The target is a thermonuclease family protein from Brachyspira.

Target sequence: MKKLLLIYIVLSISLFAFETTENNINNNILYNIEVIRIYDGDTFFVNIPDVHWLIGSNISVRIRGIDTPEIRGGTEETKELARKSKEALIKLFEGRKITLYNLNRDKYFRILADVKADDIDVKDYMIKNNYAKPYNGGTKDSW

Starting minibinder sequence: DSSEIKAEIKALREEKRYLMKSYEEVVNDPDVSSSELQFLKETLEEKLESFQAYLQKLEEELEEEDQ

Folding the sequences together gives this model.
């Protein structure tokens, strides 16, 4: 049973990777995902269930449609903004069920996804409360 | 069973190729800031090391099965 499950997981990985490289119309949803750690206000790490453990462990997720200040580097002012954005995301996730949807694999081996914390749209929350700027690709605005 | 090991090796090699391509994108992308470059590079290098080690183990197991 465990070896047969491994074969199914490997086949699922191929289908998942193929689906995520075509375009942004993929509607895959991962409910109640295990969040391992939050790196900054727009990036966190998860364990993906039901795939090969090596492929699904400690995978970075980039929140679609926002940019936050970088946690490393910059001025003291931008580092403080980065810390506030990271802390806001931590508090938003705390005690809530995290859902990823519209998943894509980006060119940096990250999952690009829309994110909900319970029923809260994480992008909308972070922008509305001035923790993030809207971002749809291209050159990032400075902080 | 060597057929299961072969299937696992094949799938992991395909994913590793994608991972290697992503690493090249990161290190050659002029639009990636220094701090983001360091984060992405470290993340990908850790994953590549894990893939290499596990694939080596599977390849050794396959050789034992074929003897």
């Amino acid at each position: 049973m465990k070896k047969l499950l491994l074969i199914y997981i490997v086949l699922s990985i191929s289908l998942f990777a193929f689906e995520t490289t075509e375009n942004n119309i993929n509607n895959n949803i991962l409910y109640n995902i295990e969040v391992i750690r939050i790196y900054d206000g727009d990036t966190f790490f998860v364990n993906i269930p039901d795939v090969h453990w090596l492929i699904g462990s400690n995978i970075s997720v980039r929140i679609r449609g926002i940019d936050t200040p970088e946690i490393r580097g910059g001025t003291e002012e931008t580092k403080e903004l980065a810390r506030k954005s990271k802390e806001a995301l931590i508090k938003l996730f705390e005690g809530r069920k995290i859902t990823l949807y519209n998943l894509n694999r980006d060119k940096y081996f990250r999952i690009l996804a829309d994110v909900k914390a319970d029923d809260i749209d994480v992008k909308d929350y972070m922008i509305k409360n001035n923790y993030a700027k809207p971002y749809n690709g291209g050159t990032k605005d400075s902080w | 069973d060597s057929s299961e090991i072969k299937a696992e090796i094949k799938a992991l090699r395909e994913e590793k190729r994608y991972l290697m391509k992503s690493y090249e994108e990161v290190v050659n992308d002029p639009d990636v800031s220094s701090s983001e470059l360091q984060f992405l590079k470290e993340t990908l290098e850790e994953k590549l090391e894990s893939f290499q080690a596990y694939l080596q183990k599977l390849e050794e197991e396959l050789e034992e099965e074929d003897q």

Every structure and outcome here is a computed prediction, and none has been measured in an experiment.

Problem: Y54, in the binder's second helix, packs against the target's H52, W53 and L54. What does the substitution Y54E do?

Solution: It is predicted to be strongly deleterious. Glutamate still reaches target W53 and L54 but loses H52. This largely nonpolar patch probably suits a broad ring better than a charged carboxylate.

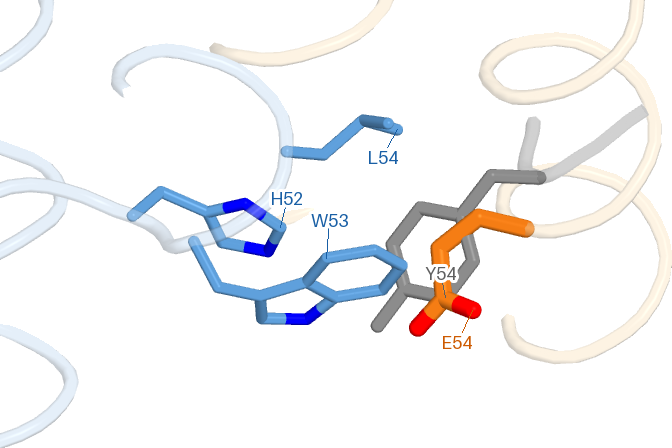
Y54E beside target H52, W53 and L54, with the old side chain gray, the new one orange and target residues blue. Dashes in these pictures mark polar contacts in a single prediction; only those that persist from model to model count as bonds in the text.

Problem: Binder L40, in the second helix, rests on target Y108. How does L40V fare?

Solution: The prediction is deleterious, although valine still touches Y108. Being shorter and branched near the backbone, it may fill the space less well and suit the helix less.

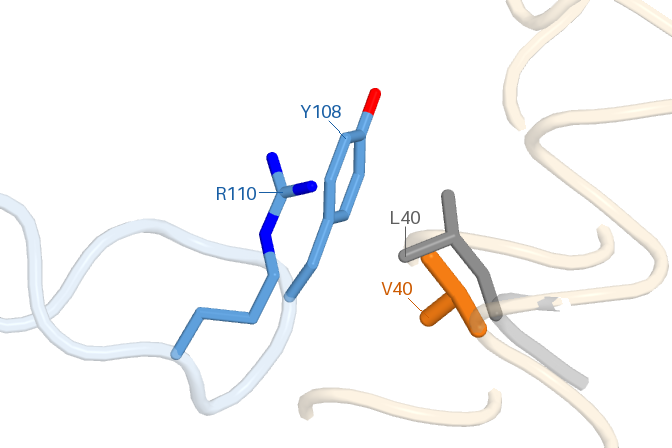
L40V with target Y108 and R110.

Problem: E25, in the binder's first helix, lies against target K107 and Y108. What follows from E25N?

Solution: This substitution is predicted to be beneficial, and the design becomes the parent. Asparagine keeps both contacts and adds a hydrogen bond to the backbone of K107, a likely source of the gain, since its amide can donate a bond where glutamate cannot. Elsewhere, binder K47 meets target F109 and binder A11 meets target I13, while binder S35 loses its bond to the target's R72 backbone.

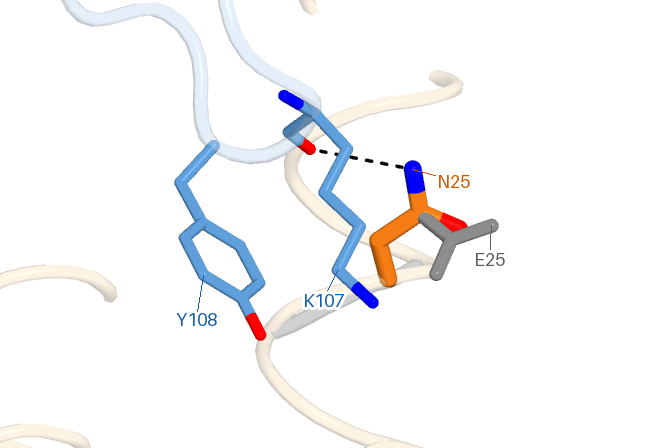
E25N with target K107 and Y108.

Problem: Binder E15, in the first helix, packs on target I55 and F109 and forms a salt bridge with R105. What is the effect of E15P?

Solution: A deleterious effect is predicted, so the parent stays. Proline retains only I55, and binder L12 loses its own contact with that residue. The missing salt bridge probably matters, and proline may also strain the helix.

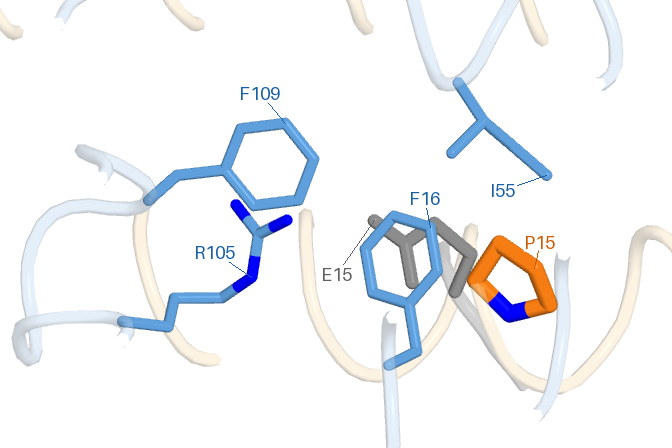
E15P with target I55, R105 and F109.

Problem: Binder A11, in the first helix, touches target I13. How does A11Y compare?

Solution: It comes out neutral in the prediction and is not kept. Tyrosine reaches target I7, Y8, L11 and I55, but binder L12 loses target I55 and binder E15 loses target F109. The new packing may merely offset the old.

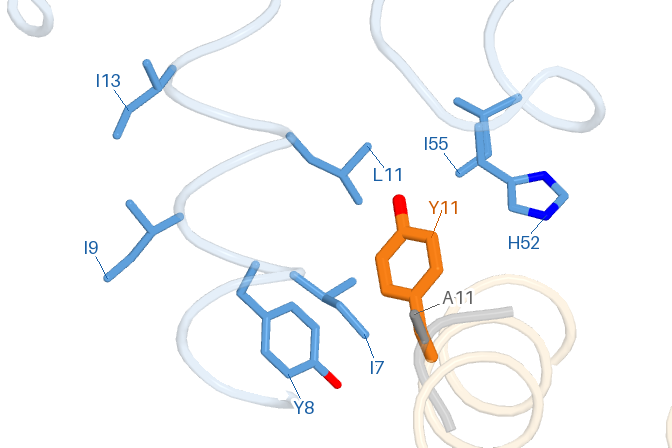
A11Y with target I7, Y8, L11, I13 and I55.

Problem: E4, near the start of the binder's first helix, packs against target K2. What happens with E4I?

Solution: The predicted effect is neutral, leaving the parent in place. Isoleucine lies against target K3 and L6 instead, which suggests that this edge of the interface contributes little with either side chain.

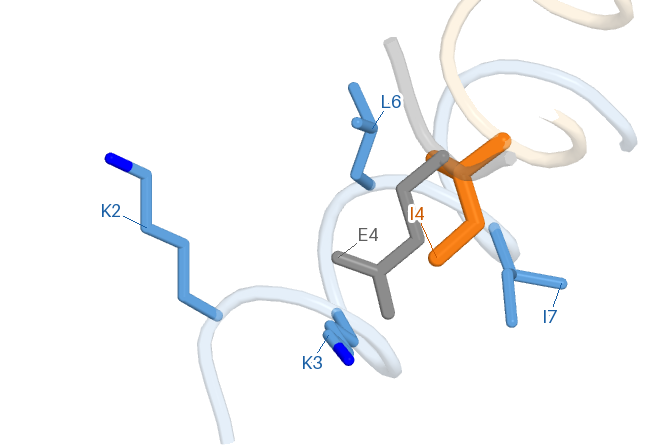
E4I with target K2, K3 and L6.

Problem: Binder F39, in the second helix, covers target Y39, T43 and F45. What does F39L do?

Solution: The design is predicted to be neutral and is set aside. Leucine touches only target Y39, so the ring's wider coverage appears dispensable.

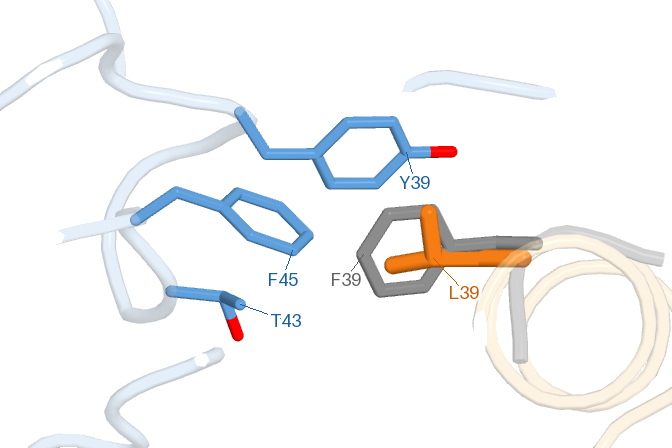
F39L with target Y39, T43 and F45.

Problem: The parent's E15 pairs with target R105 and lies on I55 and F109. How does E15Y fare?

Solution: Tyrosine is predicted to be deleterious. It keeps I55 and F109 and adds target F16, but the salt bridge is gone. Binder Y18 and S22 also lose their hydrogen bonds to the backbone of target D106 and F109, respectively. Extra packing seems a poor exchange for these polar links.

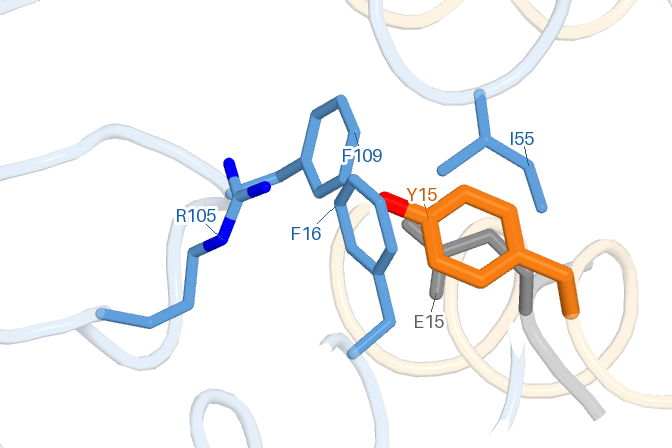
E15Y with target F16, I55, R105 and F109.

Problem: Binder L40 sits against target Y108. What comes of L40F?

Solution: The prediction is neutral, and leucine stays. Phenylalanine keeps Y108 and reaches target R110, while binder E36 loses its salt bridge to that arginine. Taken with the valine result, this suggests that the site accepts added bulk more readily than a shorter, branched side chain.

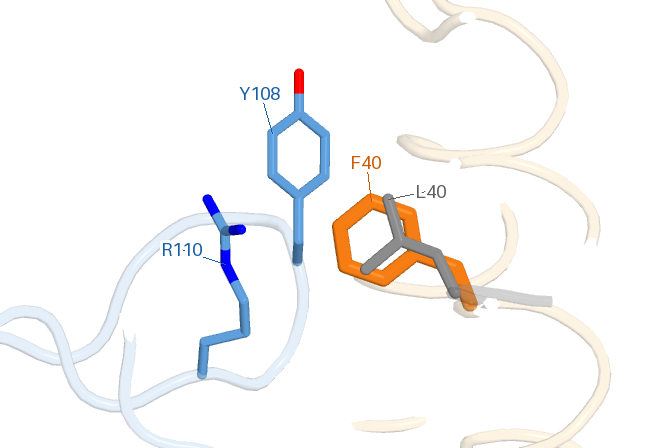
L40F with target Y108 and R110.

Problem: D29, in the loop between the binder's helices, forms a salt bridge with target K107 and a hydrogen bond with Y108. What is the effect of D29V?

Solution: It is predicted to be neutral and is not adopted. Valine makes neither bond and only grazes Y108. Those bonds may be worth little because they lie at the rim, where water competes for them.

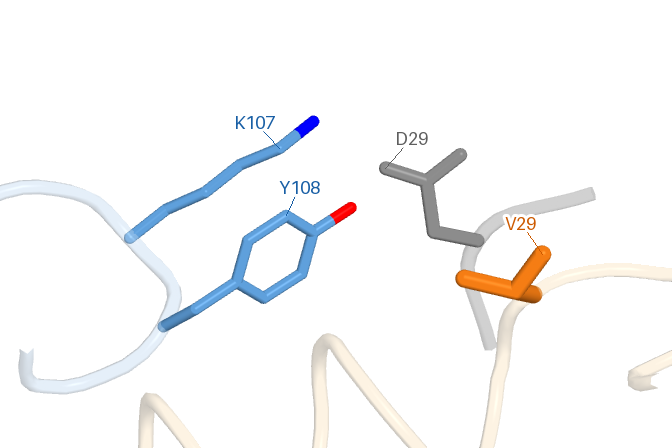
D29V with target K107 and Y108.

Problem: Binder E15 contacts target I55, F109 and, through its charge, R105. What does E15I do?

Solution: Isoleucine, too, is predicted to be deleterious. It packs on target I13 and I55 but loses F109 and R105, and binder Y18 loses its bond to the target's D106 backbone. Every replacement so far removes the salt bridge, making that the likeliest shared cause.

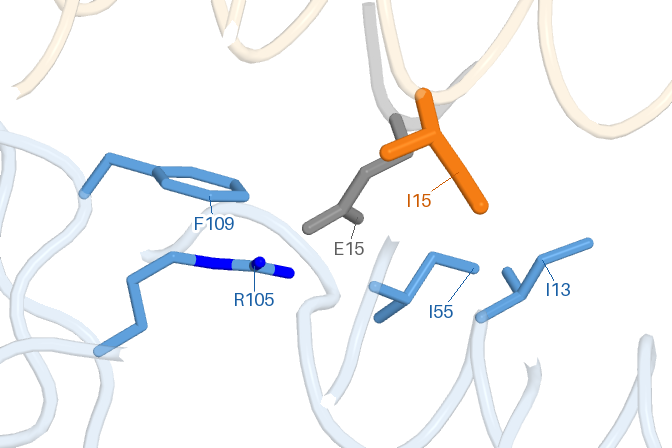
E15I with target I13, I55, R105 and F109.

Problem: Binder E8, in the first helix, packs on target I9 and H52 and hydrogen-bonds to the histidine. How does E8R compare?

Solution: Reversing the charge is predicted to be deleterious. Arginine still lies against H52 but loses the hydrogen bond and the I9 contact. The histidine probably favors an acceptor such as a carboxylate here.

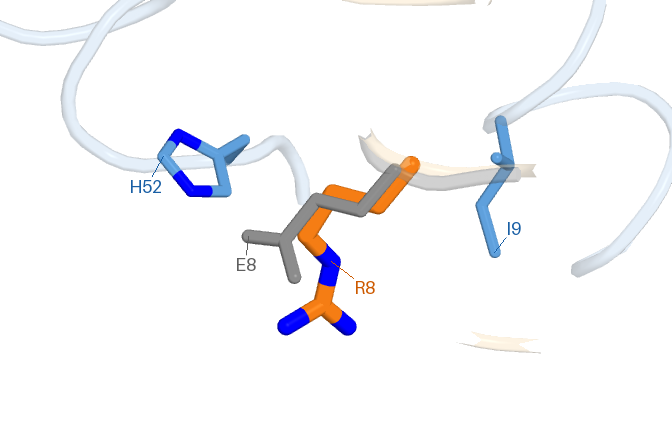
E8R with target I9 and H52.

Problem: Binder S22, in the first helix, nestles against target Y108 and F109 and hydrogen-bonds to the F109 backbone. What follows from S22I?

Solution: A strongly deleterious effect is predicted. Isoleucine touches both rings but has no hydroxyl for the bond. Farther along the helix, binder E8 and L12 lose packing on target H52 and I55, respectively, hinting that the added bulk displaces the helix.

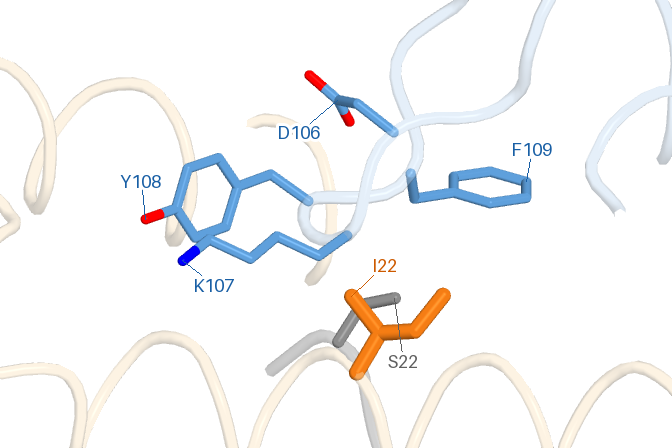
S22I with target Y108 and F109.

Problem: Binder L44, in the second helix, packs on target F109. What happens with L44F?

Solution: The larger residue is predicted to be deleterious. It makes no lasting contact with the target, and binder E36 loses its salt bridge with target K140. The rigid ring probably cannot fit where leucine does.

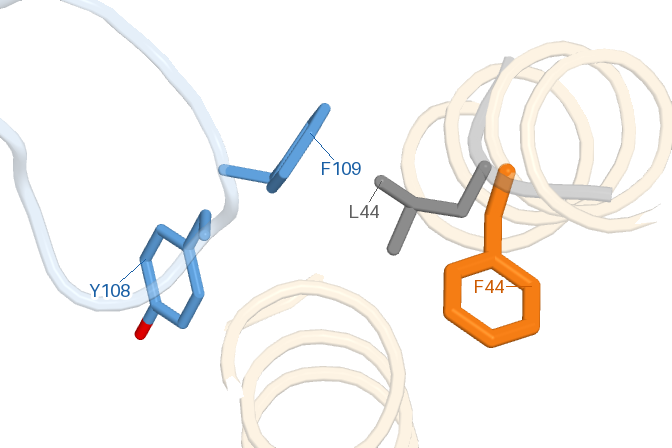
L44F with target Y108 and F109.

Problem: Binder T43, in the second helix, touches target F45. How does T43H fare?

Solution: Histidine is predicted to be beneficial, and this design, which also carries E25N, becomes the parent. H43 keeps the F45 contact and adds a hydrogen bond to the backbone of target N58. Its longer reach and polar ring plausibly explain the gain, even though binder K47 loses its bond to the target's L54 backbone.

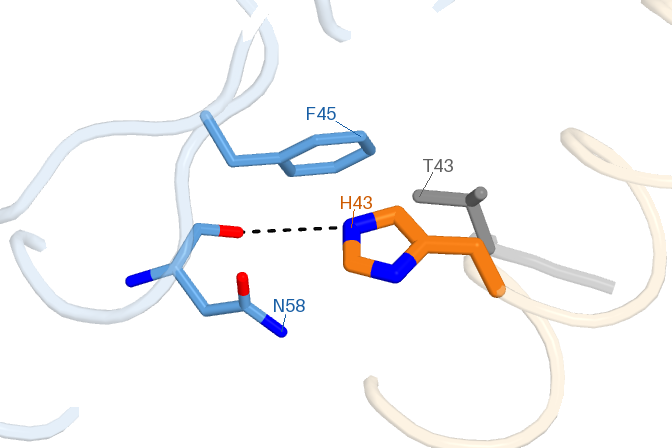
T43H with target F45 and N58.

Problem: In the new parent, binder E15 still pairs with target R105 and packs on I55 and F109. What does E15Y do in this setting?

Solution: Here the prediction is strongly deleterious, and glutamate stays. Tyrosine keeps the packing but loses the salt bridge, and the bonds from binder Y18 and S22 to the target backbone disappear again. Gains elsewhere, including a salt bridge from binder E42 to target R72, apparently fail to compensate. The contacts do not explain why the penalty is larger this time.

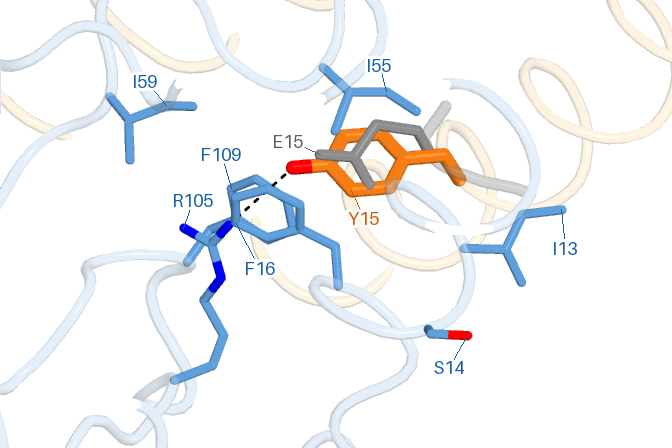
E15Y with target I55, R105 and F109.

The best design overall carries E25N and T43H. It is predicted to improve on the starting design, and its interface is modelled with confidence.

Final sequence: DSSEIKAEIKALREEKRYLMKSYENVVNDPDVSSSELQFLKEHLEEKLESFQAYLQKLEEELEEEDQ

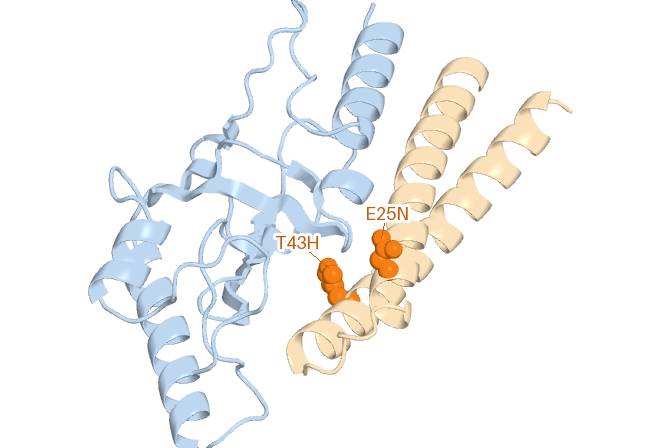
The whole final complex, with the target pale blue, the binder pale orange and the side chains that differ from the start shown as orange spheres.

The predictions favor a binder that combines well-fitted packing with polar bonds to the target's backbone. Around the target's K107, Y108 and F109, they favor a small hydrogen-bonding serine at binder position 22, asparagine at 25, leucine or phenylalanine at 40, and leucine at 44. Histidine at binder position 43 serves target F45 and the N58 backbone. Glutamate is preferred at binder position 15, facing target R105, and at 8, facing target H52, while tyrosine at 54 covers the target's H52, W53 and L54. Binder positions 4, 11, 29 and 39 tolerate the substitutions tried without gaining from them.

The changes to avoid, by these predictions, are proline or hydrophobic residues at binder position 15, hydrophobic bulk at 22, an acid at 54, arginine at 8, valine at 40 and phenylalanine at 44. Added nonpolar contact alone brings no predicted gain, whereas both beneficial substitutions keep their packing and add a hydrogen bond to the target's backbone.